Substitutions in a nanobody against a Mytilus HEPN domain protein

The target is a DZIP3-like HEPN domain-containing protein from Mytilus, or possibly one domain of it: MAEGSSTESLFPTSSRTNFVRLGLVAEKELPNLLREILLKKEPPDLLEDHLHKNNFLTRIFNEREWEIIKNASTNQYSDFDIPLMYKIIRNLKLVHAPAGEWHNKIPPVGCDTGVGDDVQRIRWIWNDIIYMYRENVNLTDAELQNYFSFLHDIARRLEHFLEKPKQLVQIFKTIQTCQIDQEMEQRCLSWLKDLNESEKALNTGDVHRDYTGINNLEEPADLNLAEEAR

The starting nanobody, numbered sequentially along its chain, is: EVQLQASGGGLVQAGGSLRLSCAASGSNSYILAWAWYRQSPGKERELVAKSYFLGTKYADSVKGRFTISNDAAKNTVDLQMNSLKPEDTAVYYCNALLLYENPVDESIGEVWGQGTQVTVSS

Computed backbone of the complex, before any changes:
């Protein structure tokens, strides 16, 4: 780019940079938060056995998800995405459920500060970022600051839960203020494009909730895998 | 069986204000986003405003004049329309993006409310 700094700030440079910051959060840091929770609560080498303990759990994952699950012990959850990790955390009951429960359609409110509430917030924020990309949203500085306010609070609470003091908040502070170069922007936007194309293939045409493929098994209420076999 | 019921339309002079409201019934819906669209005669339906969990989007023609807000506990979305112009005359539709979640899979669908007429006289 031969146009110097004035072209970088012409328009809509701050809005595009702001959105790329959220894209970096969605690509790397939100998955990392859920991955840390998984690593703490679910040893990777036990995941597949735990999921095979009953027919309900074996049926809630598709073929692509099972291929990823089989690699958990090899790569320590490194190729797991937000939808898969959220699904595992919820269904293995790895953390105390959000105050509104997983099935409640109301997003967590400010006073709901459990780990399950923060897992829910991570999923809601991740959804926002993905859907705003699809809608080509212009993001103001004030809107960006509001997202990072939520992210800082989530990170602060999770530092305590994960026993990683002062490590997570600083990551989000850095992304909020760091310089975004052209390579970072291009990688982030390419990732969002690929993800959007993949999710479009999964989401089209299915508006029914259909449990007929589940042999009348109920979600196990007593499935407690919080105790780790170490 | 989520249904959306829109209200608040009417006739107003240019420069005036209206507030549209939309309520969802069918209490078990997971609403990812709310939107208002509008359609003028002979034109395609266009997005006016959209409200996500933390983010918003506005059409350029309404920025600074319209404000979308939602109340998740009440399952409602509102559109405050200020400084109305004759070109804002349209049928306004509320829309909700729903997440249907079951143990096996997730799916996304849209539901639409009935239109409500907004007429801005010059």
């Amino acid at each position: 780019m031969a146009e110097g700094s004035s072209t970088e700030s012409l328009f809509p440079t701050s809005s595009r940079t702001n959105f790329v910051r959220l894209g970096l959060v969605a690509e790397k840091e939100l998955p990392n938060l859920l991955r840390e929770i998984l690593l703490k609560k679910e040893p990777p080498d036990l995941l597949e056995d735990h999921l095979h303990k009953n027919n309900f759990l074996t049926r809630i994952f598709n073929e692509r998800e099972w291929e990823i699950i089989k690699n958990a012990s090899t790569n320590q959850y490194s190729d797991f995405d937000i939808p898969l990790m959220y699904k595992i955390i919820r269904n293995l009951k790895l953390v105390h459920a959000p105050a509104g429960e997983w099935h409640n359609k109301i997003p967590p409110v400010g006073c709901d500060t459990g780990v399950g509430d923060d897992v829910q917030r991570i999923r809601w924020i991740w959804n926002d970022i993905i859907y705003m990309y699809r809608e080509n949203v212009n993001l103001t500085d004030a809107e960006l600051q509001n997202y990072f306010s939520f992210l800082h609070d989530i990170a602060r609470r999770l530092e305590h839960f994960l026993e990683k003091p002062k490590q997570l908040v600083q990551i989000f502070k850095t992304i909020q203020t760091c310089q975004i170069d052209q390579e970072m922007e291009q990688r982030c936007l390419s990732w969002l494009k690929d993800l959007n194309e993949s999710e479009k293939a999964l989401n089209t045409g299915d508006v029914h909730r259909d449990y007929t493929g589940i042999n009348n098994l109920e979600e196990p209420a007593d499935l407690n895998l919080a105790e780790e076999a170490r | 069986e989520v249904q959306l019921q829109a209200s608040g339309g009417g006739l107003v002079q240019a420069g005036g204000s209206l507030r549209l409201s939309c309520a969802a019934s069918g209490s078990n819906s997971y609403i990812l986003a709310w939107a208002w669209y509008r359609q003028s005669p002979g034109k395609e339906r266009e997005l006016v405003a959209k409200s996500y969990f933390l983010g918003t989007k506005y059409a350029d023609s309404v920025k600074g004049r319209f404000t979308i807000s939602n109340d998740a506990a009440k399952n409602t979305v509102d559109l405050q329309m200020n400084s109305l112009k004759p070109e804002d005359t349209a049928v306004y539709y509320c829309n909700a993006l729903l997440l249907y979640e079951n143990p096996v899979d997730e799916s996304i669908g849209e539901v639409w409310g009935q239109g409500t007429q907004v007429t801005v006289s010059s």

Nothing here has been measured: the structures and all effects on binding are a model's predictions.

What happens when the nanobody's Tyr30 changes to Trp in CDR1, and Asp105 to Asn in CDR3?

Result: Binding is predicted to improve, and this mutant becomes the running best. Trp30 gives up tyrosine's hydrogen bond to target Trp124, but stays against Trp124 and Lys105 and also reaches Tyr86 and Arg123. Asn105 removes a negative charge near target Asp206 and hydrogen-bonds to target Asn62. Broader packing, relieved repulsion or both could explain the gain.

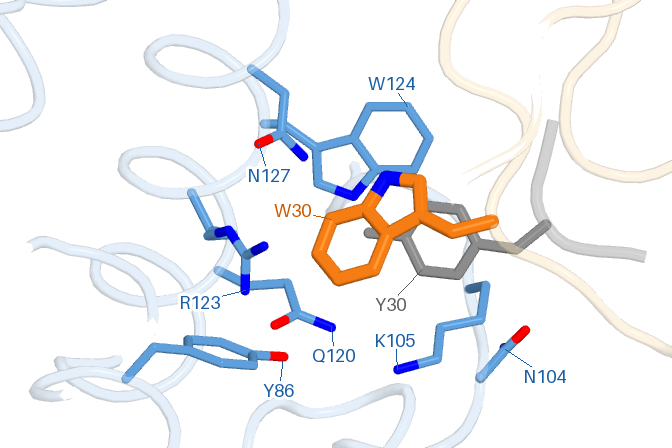
Tyr30 to Trp, with the old side chain gray, the new one orange, and target residues including Tyr86, Arg123 and Trp124 blue. The close-ups each come from a single predicted structure, whose polar contacts are dashed; a bond that most other predictions lack is treated as absent in the text.

How does the new running best respond to Leu99 to Phe and Ser107 to Thr in CDR3?

Result: The predicted effect is negative, so neither is kept. Phe99 rests on target Arg123, which leucine only grazed, while position 107 still has no steady partner. The pose shifts, however, breaking the bonds from binder Glu101 to target Lys105 and from binder Asn105 to target Asn62.

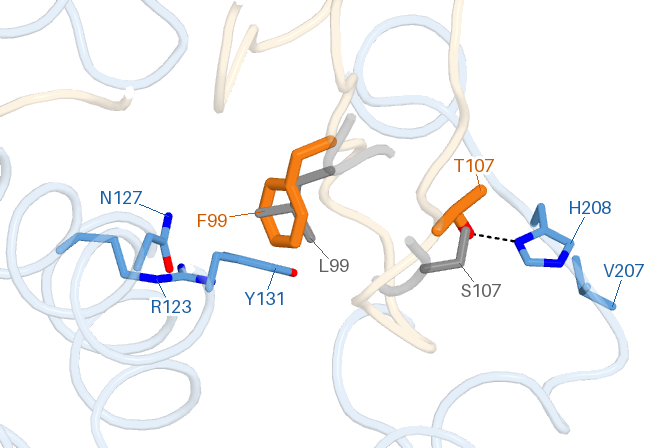
Leu99 to Phe and Ser107 to Thr, with target Arg123, Asn127 and Tyr131.

What about Trp30 to Asn and Leu32 to Phe in CDR1, with Glu106 to Arg in CDR3?

Result: These are predicted to impair binding greatly and are dropped. Small Asn30 loses tryptophan's broad contact, although Phe32 reaches target Trp124. Arg106 pairs with target Glu199 but turns a salt bridge with target Arg123 into a meeting of positive charges. Binder Glu101 also loses its salt bridges.

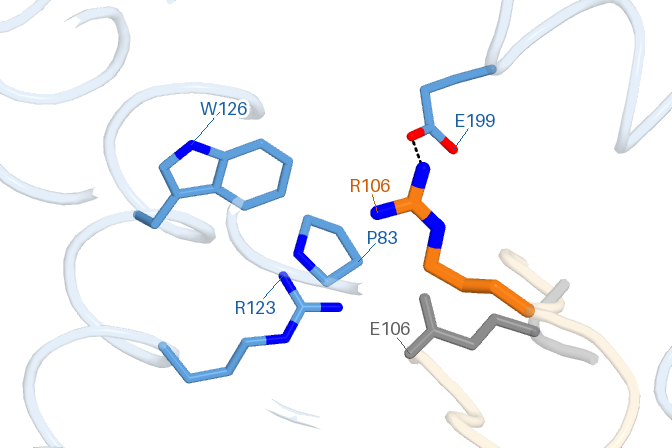
Glu106 to Arg, with target Pro83, Arg123 and Glu199.

What follows from Asn28 to Asp in CDR1 and Phe53 to Trp in CDR2?

Result: The predicted effect is positive, and both enter the running best. Trp53 keeps phenylalanine's contacts with target Pro107, Trp124 and Ile125 and its backbone hydrogen bond to Asp128, while extending to Phe150. Asp28 has no steady partner, so fuller coverage of this hydrophobic patch is the likelier cause, though neither substitution is tested alone.

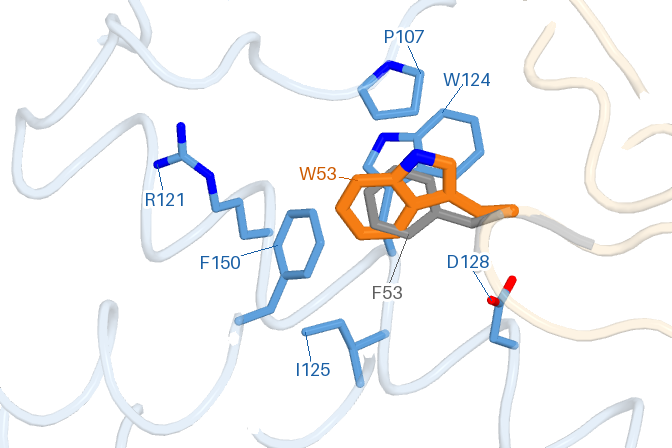
Phe53 to Trp, with target Pro107, Trp124, Ile125 and Phe150.

How do the binder's Asp28 to Trp and Leu54 to Val fare?

Result: The pair is predicted to impair binding severely and is discarded. Trp28 meets target Lys105, which binder Trp30 no longer touches. In CDR2, Val54 retains leucine's partners and adds target Asn146, while binder Tyr52 loses its hydrogen bond to target Glu135. These modest changes do not explain so large a decline.

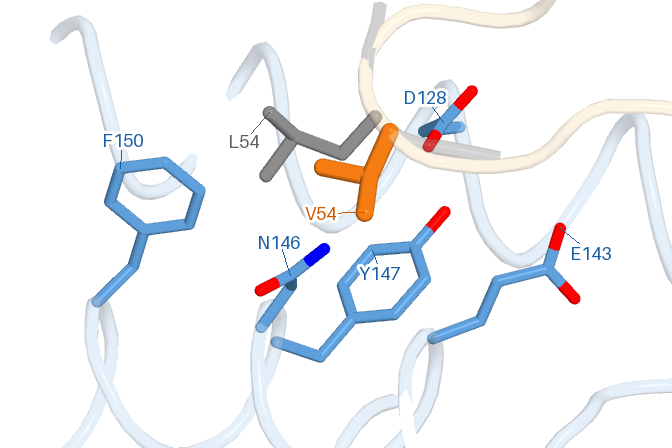
Leu54 to Val, with target Asn146, Tyr147 and Phe150.

What if the binder takes Leu32 to Gln and Tyr52 to His?

Result: The predicted effect is strongly negative, and the running best stands. The mutant cannot be placed reliably on the target, so its contacts are unknown. Leu32 lay against target Asn127 and Tyr131, and Tyr52 against target Tyr131, Met132 and Val137. More polar replacements may suit this largely hydrophobic surface poorly.

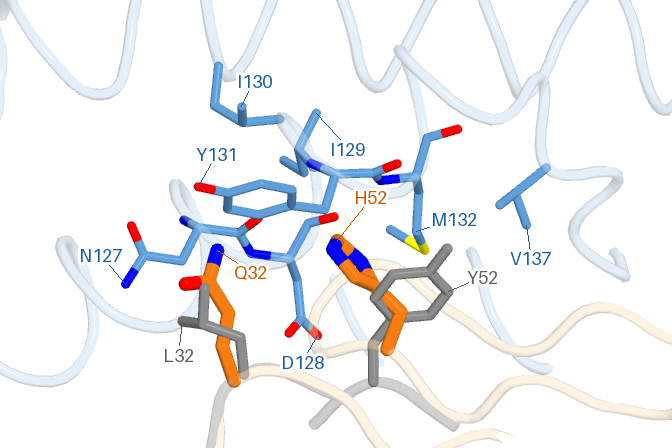
Leu32 to Gln and Tyr52 to His, overlaid on the earlier pose, with target Asn127, Tyr131 and Met132.

Does binding change with the binder's Trp30 to Ser and Tyr52 to Phe?

Result: Predicted binding is about the same, and neither is adopted. Ser30 retains only target Trp124. Phe52 cannot hydrogen-bond to target Glu135 but preserves the ring's packing, suggesting that the hydroxyl is dispensable. The contacts leave unclear why shrinking position 30 is tolerated here.

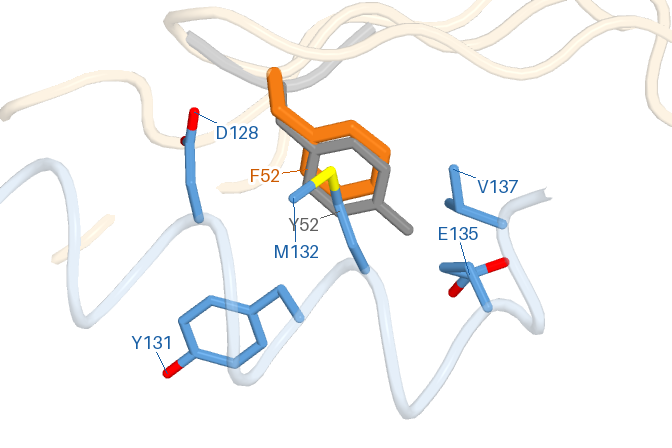
Tyr52 to Phe, with target Tyr131, Met132, Glu135 and Val137.

What comes of Tyr52 to Arg in CDR2 with Gly109 to Trp in CDR3?

Result: A large negative effect is predicted, and both are set aside. Arg52 forms a salt bridge with target Asp128, and Trp109 finds new partners in target Asp206 and His208. Yet the backbone of binder residues 53 to 55 loses its hydrogen bonds to target Asp128 and Tyr147. Arginine, which engages both, may be competing with its own loop.

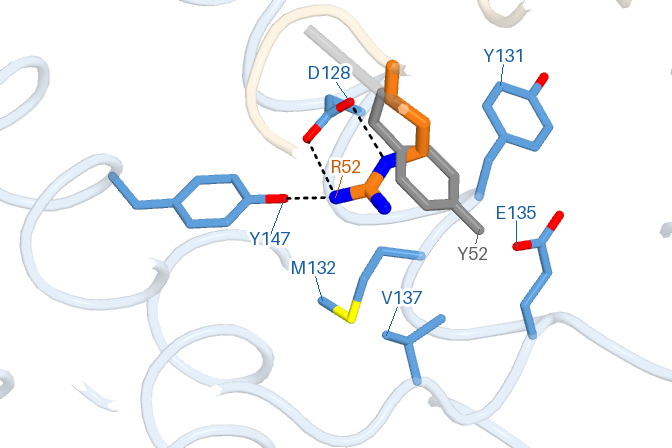
Tyr52 to Arg, with target Asp128, Met132 and Tyr147.

How about Lys57 to Ile in CDR2, with Val104 to Pro and Ile108 to Val in CDR3?

Result: Together they are predicted to improve binding, and all join the running best. In a shifted pose, Pro104 keeps valine's backbone hydrogen bond to target Lys87 and touches Phe61 as well as Ile60 and Asn62. Val108 stays on target Tyr131 and gains a backbone hydrogen bond to Asn203. Ile57 leans on target Glu135 instead of bonding to its backbone. Proline may stiffen the loop usefully, but the credit cannot be divided.

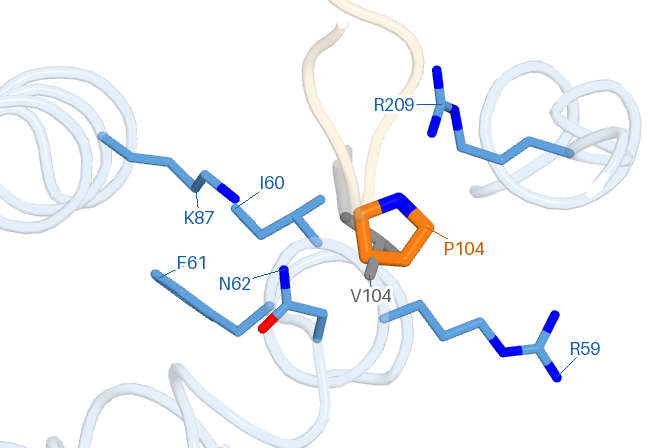
Val104 to Pro, with target Ile60, Phe61, Asn62 and Lys87.

What do Ser27 to Glu in CDR1, and Tyr52 to Gln and Leu54 to Phe in CDR2, bring?

Result: They are predicted to impair binding and are left behind. Glu27 makes no lasting contact. Phe54 spreads onto target Trp124 and Ile125, but Gln52 loses the ring's hold on target Tyr131 and Met132. As the pose moves, binder Trp30 leaves target Tyr86 and Arg123.

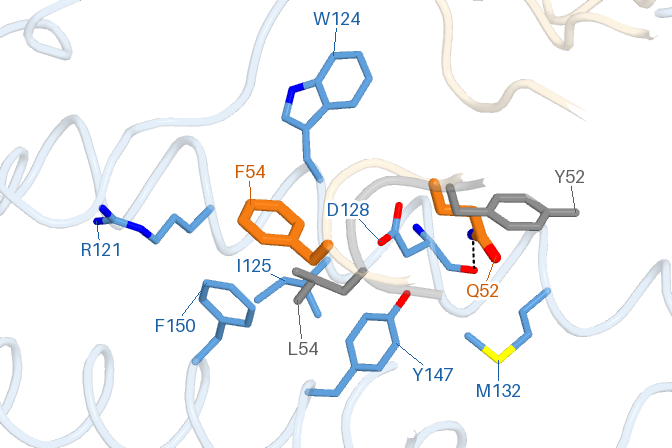
Tyr52 to Gln and Leu54 to Phe, with target Trp124, Asp128 and Met132.

What if Leu54 to Phe comes with Pro103 to Gly and Glu106 to Ser in CDR3?

Result: The predicted effect is sharply negative, so the running best remains. Phe54 again gains partners in a shifted pose, but Ser106 forfeits the salt bridge to target Arg123. Gly103 trades proline's contacts with target Ile60 and Ile214 for a backbone hydrogen bond to Tyr211, and may loosen the loop.

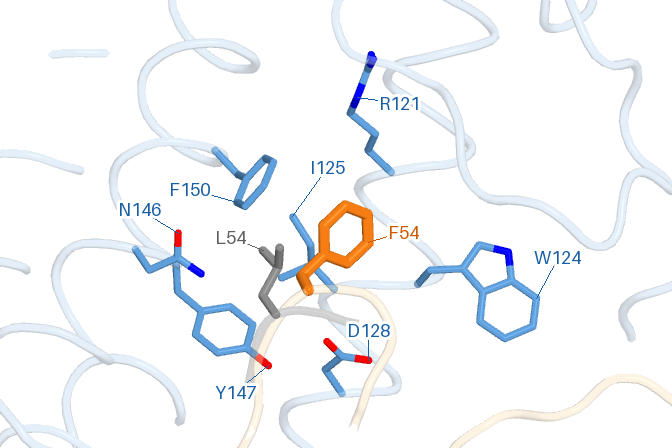
Leu54 to Phe, with target Arg121, Trp124, Ile125 and Phe150.

How does the binder respond to Ser27 to Arg and Leu99 to Met?

Result: Little change in binding is predicted, and neither is carried forward. The pose moves, but Arg27 finds no stable partner, and Met99, like leucine, only brushes target Arg123 and Asn127. Both positions appear peripheral.

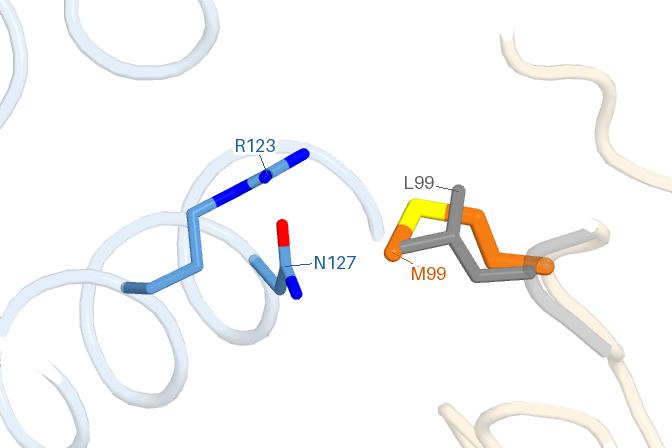
Leu99 to Met, with target Arg123 and Asn127.

What is the effect of Pro103 to Ile and Ser107 to Thr in CDR3?

Result: The predicted effect is roughly neutral, leaving the running best in place. In an adjusted pose, Ile103 loses target Ile214 but keeps Ile60, so another hydrophobic side chain seems acceptable here. Thr107, like serine, merely skims target Asn203.

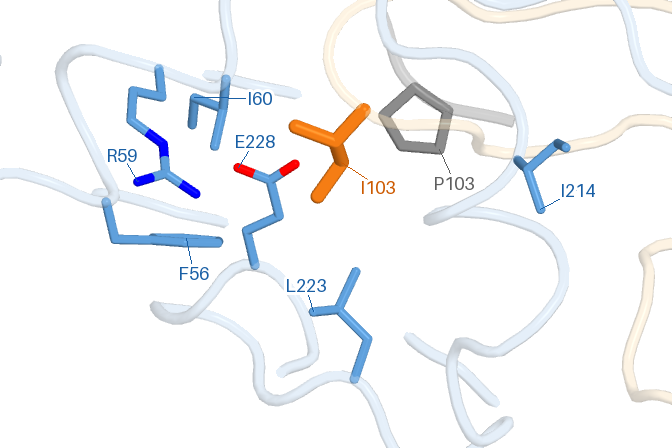
Pro103 to Ile, with target Phe56, Ile60 and Ile214.

What happens with Leu54 to Phe and Gly55 to Thr, neighbors in CDR2?

Result: The pair is predicted to impair binding and is not retained. Phe54 adds target Trp124 and Ile125, and Thr55 meets target Met132, Leu139 and Glu143. However, the pose shifts and their backbone hydrogen bonds to target Asp128 and Tyr147 disappear. Glycine may allow a turn that branched threonine resists.

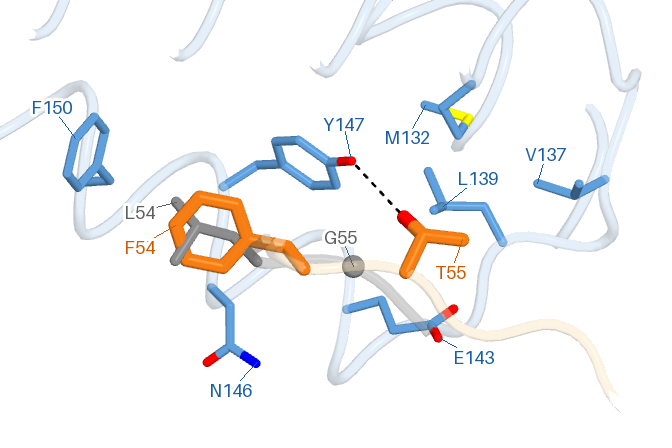
Leu54 to Phe and Gly55 to Thr, with target Met132, Glu143 and Tyr147.

Where do Glu101 to Gln and Glu106 to Leu in CDR3 lead?

Result: Predicted binding is greatly impaired, and both are rejected. The salt bridges from position 101 to target Arg90 and from 106 to target Arg123 vanish. In the altered pose, Gln101 touches target Pro220 and Leu106 scarcely reaches Arg123. These arginines appear to need acidic partners.

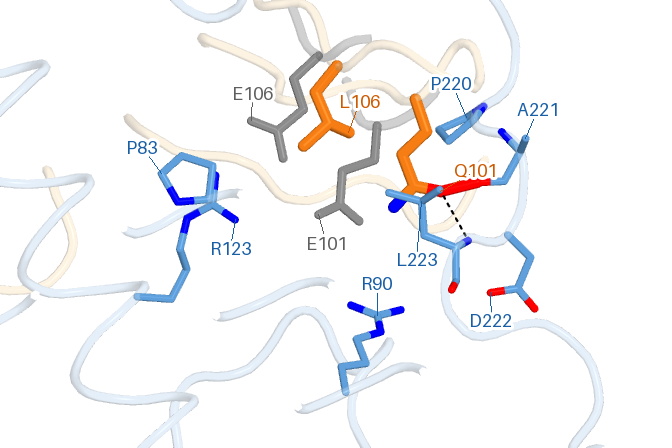
Glu101 to Gln and Glu106 to Leu, with target Arg90, Arg123 and Pro220.

What about the binder's Tyr52 to Phe with Ser107 to Gly?

Result: Predicted binding is essentially unchanged, as is the running best. Despite a shifted pose and a lost hydrogen bond to the backbone of target Tyr131, Phe52 still covers target Asp128, Tyr131 and Met132. Position 107 remains marginal. Again the ring seems to matter more than its hydroxyl.

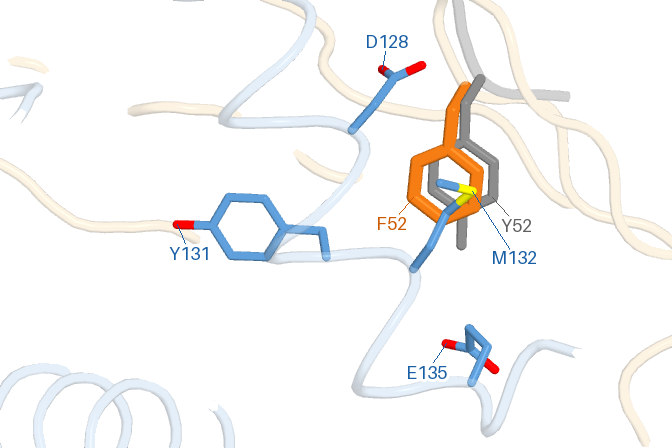
Tyr52 to Phe, with target Asp128, Tyr131 and Met132.

How does the binder fare with Leu54 to Phe and Glu101 to Tyr?

Result: The predicted effect is large and negative, and neither is kept. Tyr101 loses the salt bridge to target Arg90 and only grazes Ile60 and Ile214. Phe54 reaches target Arg121, Trp124 and Ile125, but the pose shifts, binder Trp53 leaves Arg121, and binder Trp30 leaves target Tyr86 and Arg123. The extra ring may displace existing packing.

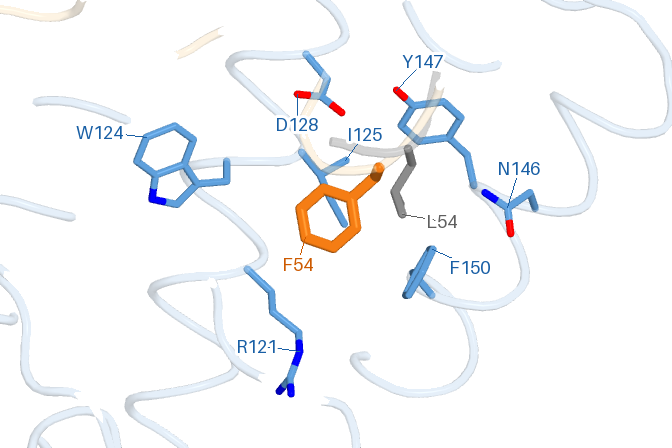
Leu54 to Phe, with target Arg121, Trp124, Ile125 and Tyr147.

The best design overall carries Asn28 to Asp, Tyr30 to Trp, Phe53 to Trp, Lys57 to Ile, Val104 to Pro, Asp105 to Asn and Ile108 to Val. Its interface is confidently modelled, and it is predicted to bind far better than the starting nanobody.

Its sequence is: EVQLQASGGGLVQAGGSLRLSCAASGSDSWILAWAWYRQSPGKERELVAKSYWLGTIYADSVKGRFTISNDAAKNTVDLQMNSLKPEDTAVYYCNALLLYENPPNESVGEVWGQGTQVTVSS

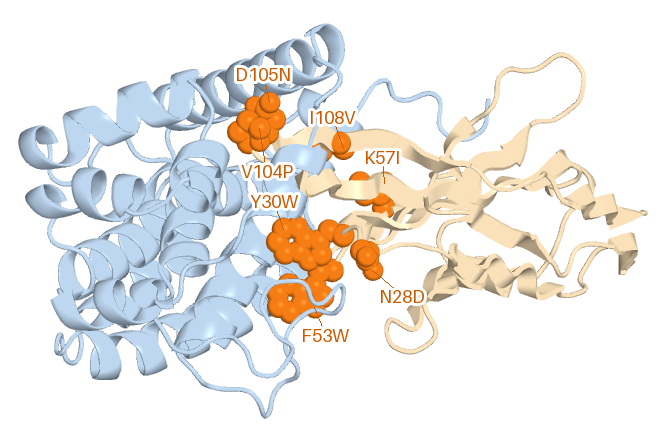
The final complex, with the target pale blue, the binder pale orange and the substituted side chains as orange spheres.

What does this target want from a binder? The predictions favor tryptophans at binder positions 30 and 53, around target Trp124, although one mutant tolerates Ser30. They favor Tyr or Phe at 52, against target Tyr131 and Met132, and binder Leu54 and Gly55, whose backbones bond to target Asp128 and Tyr147. In CDR3 they favor Glu101 and Glu106 facing target Arg90 and Arg123, nonpolar residues at 103 and 104 beside target Ile60, and neutral Asn105 by target Asn62.

The predictions argue against removing those glutamates, putting His, Gln or Arg at 52, or adding contacts at the expense of CDR2's backbone hydrogen bonds. Every mutant replacing binder Leu54 also fares worse. Because substitutions always come in groups here, each of these preferences remains an inference.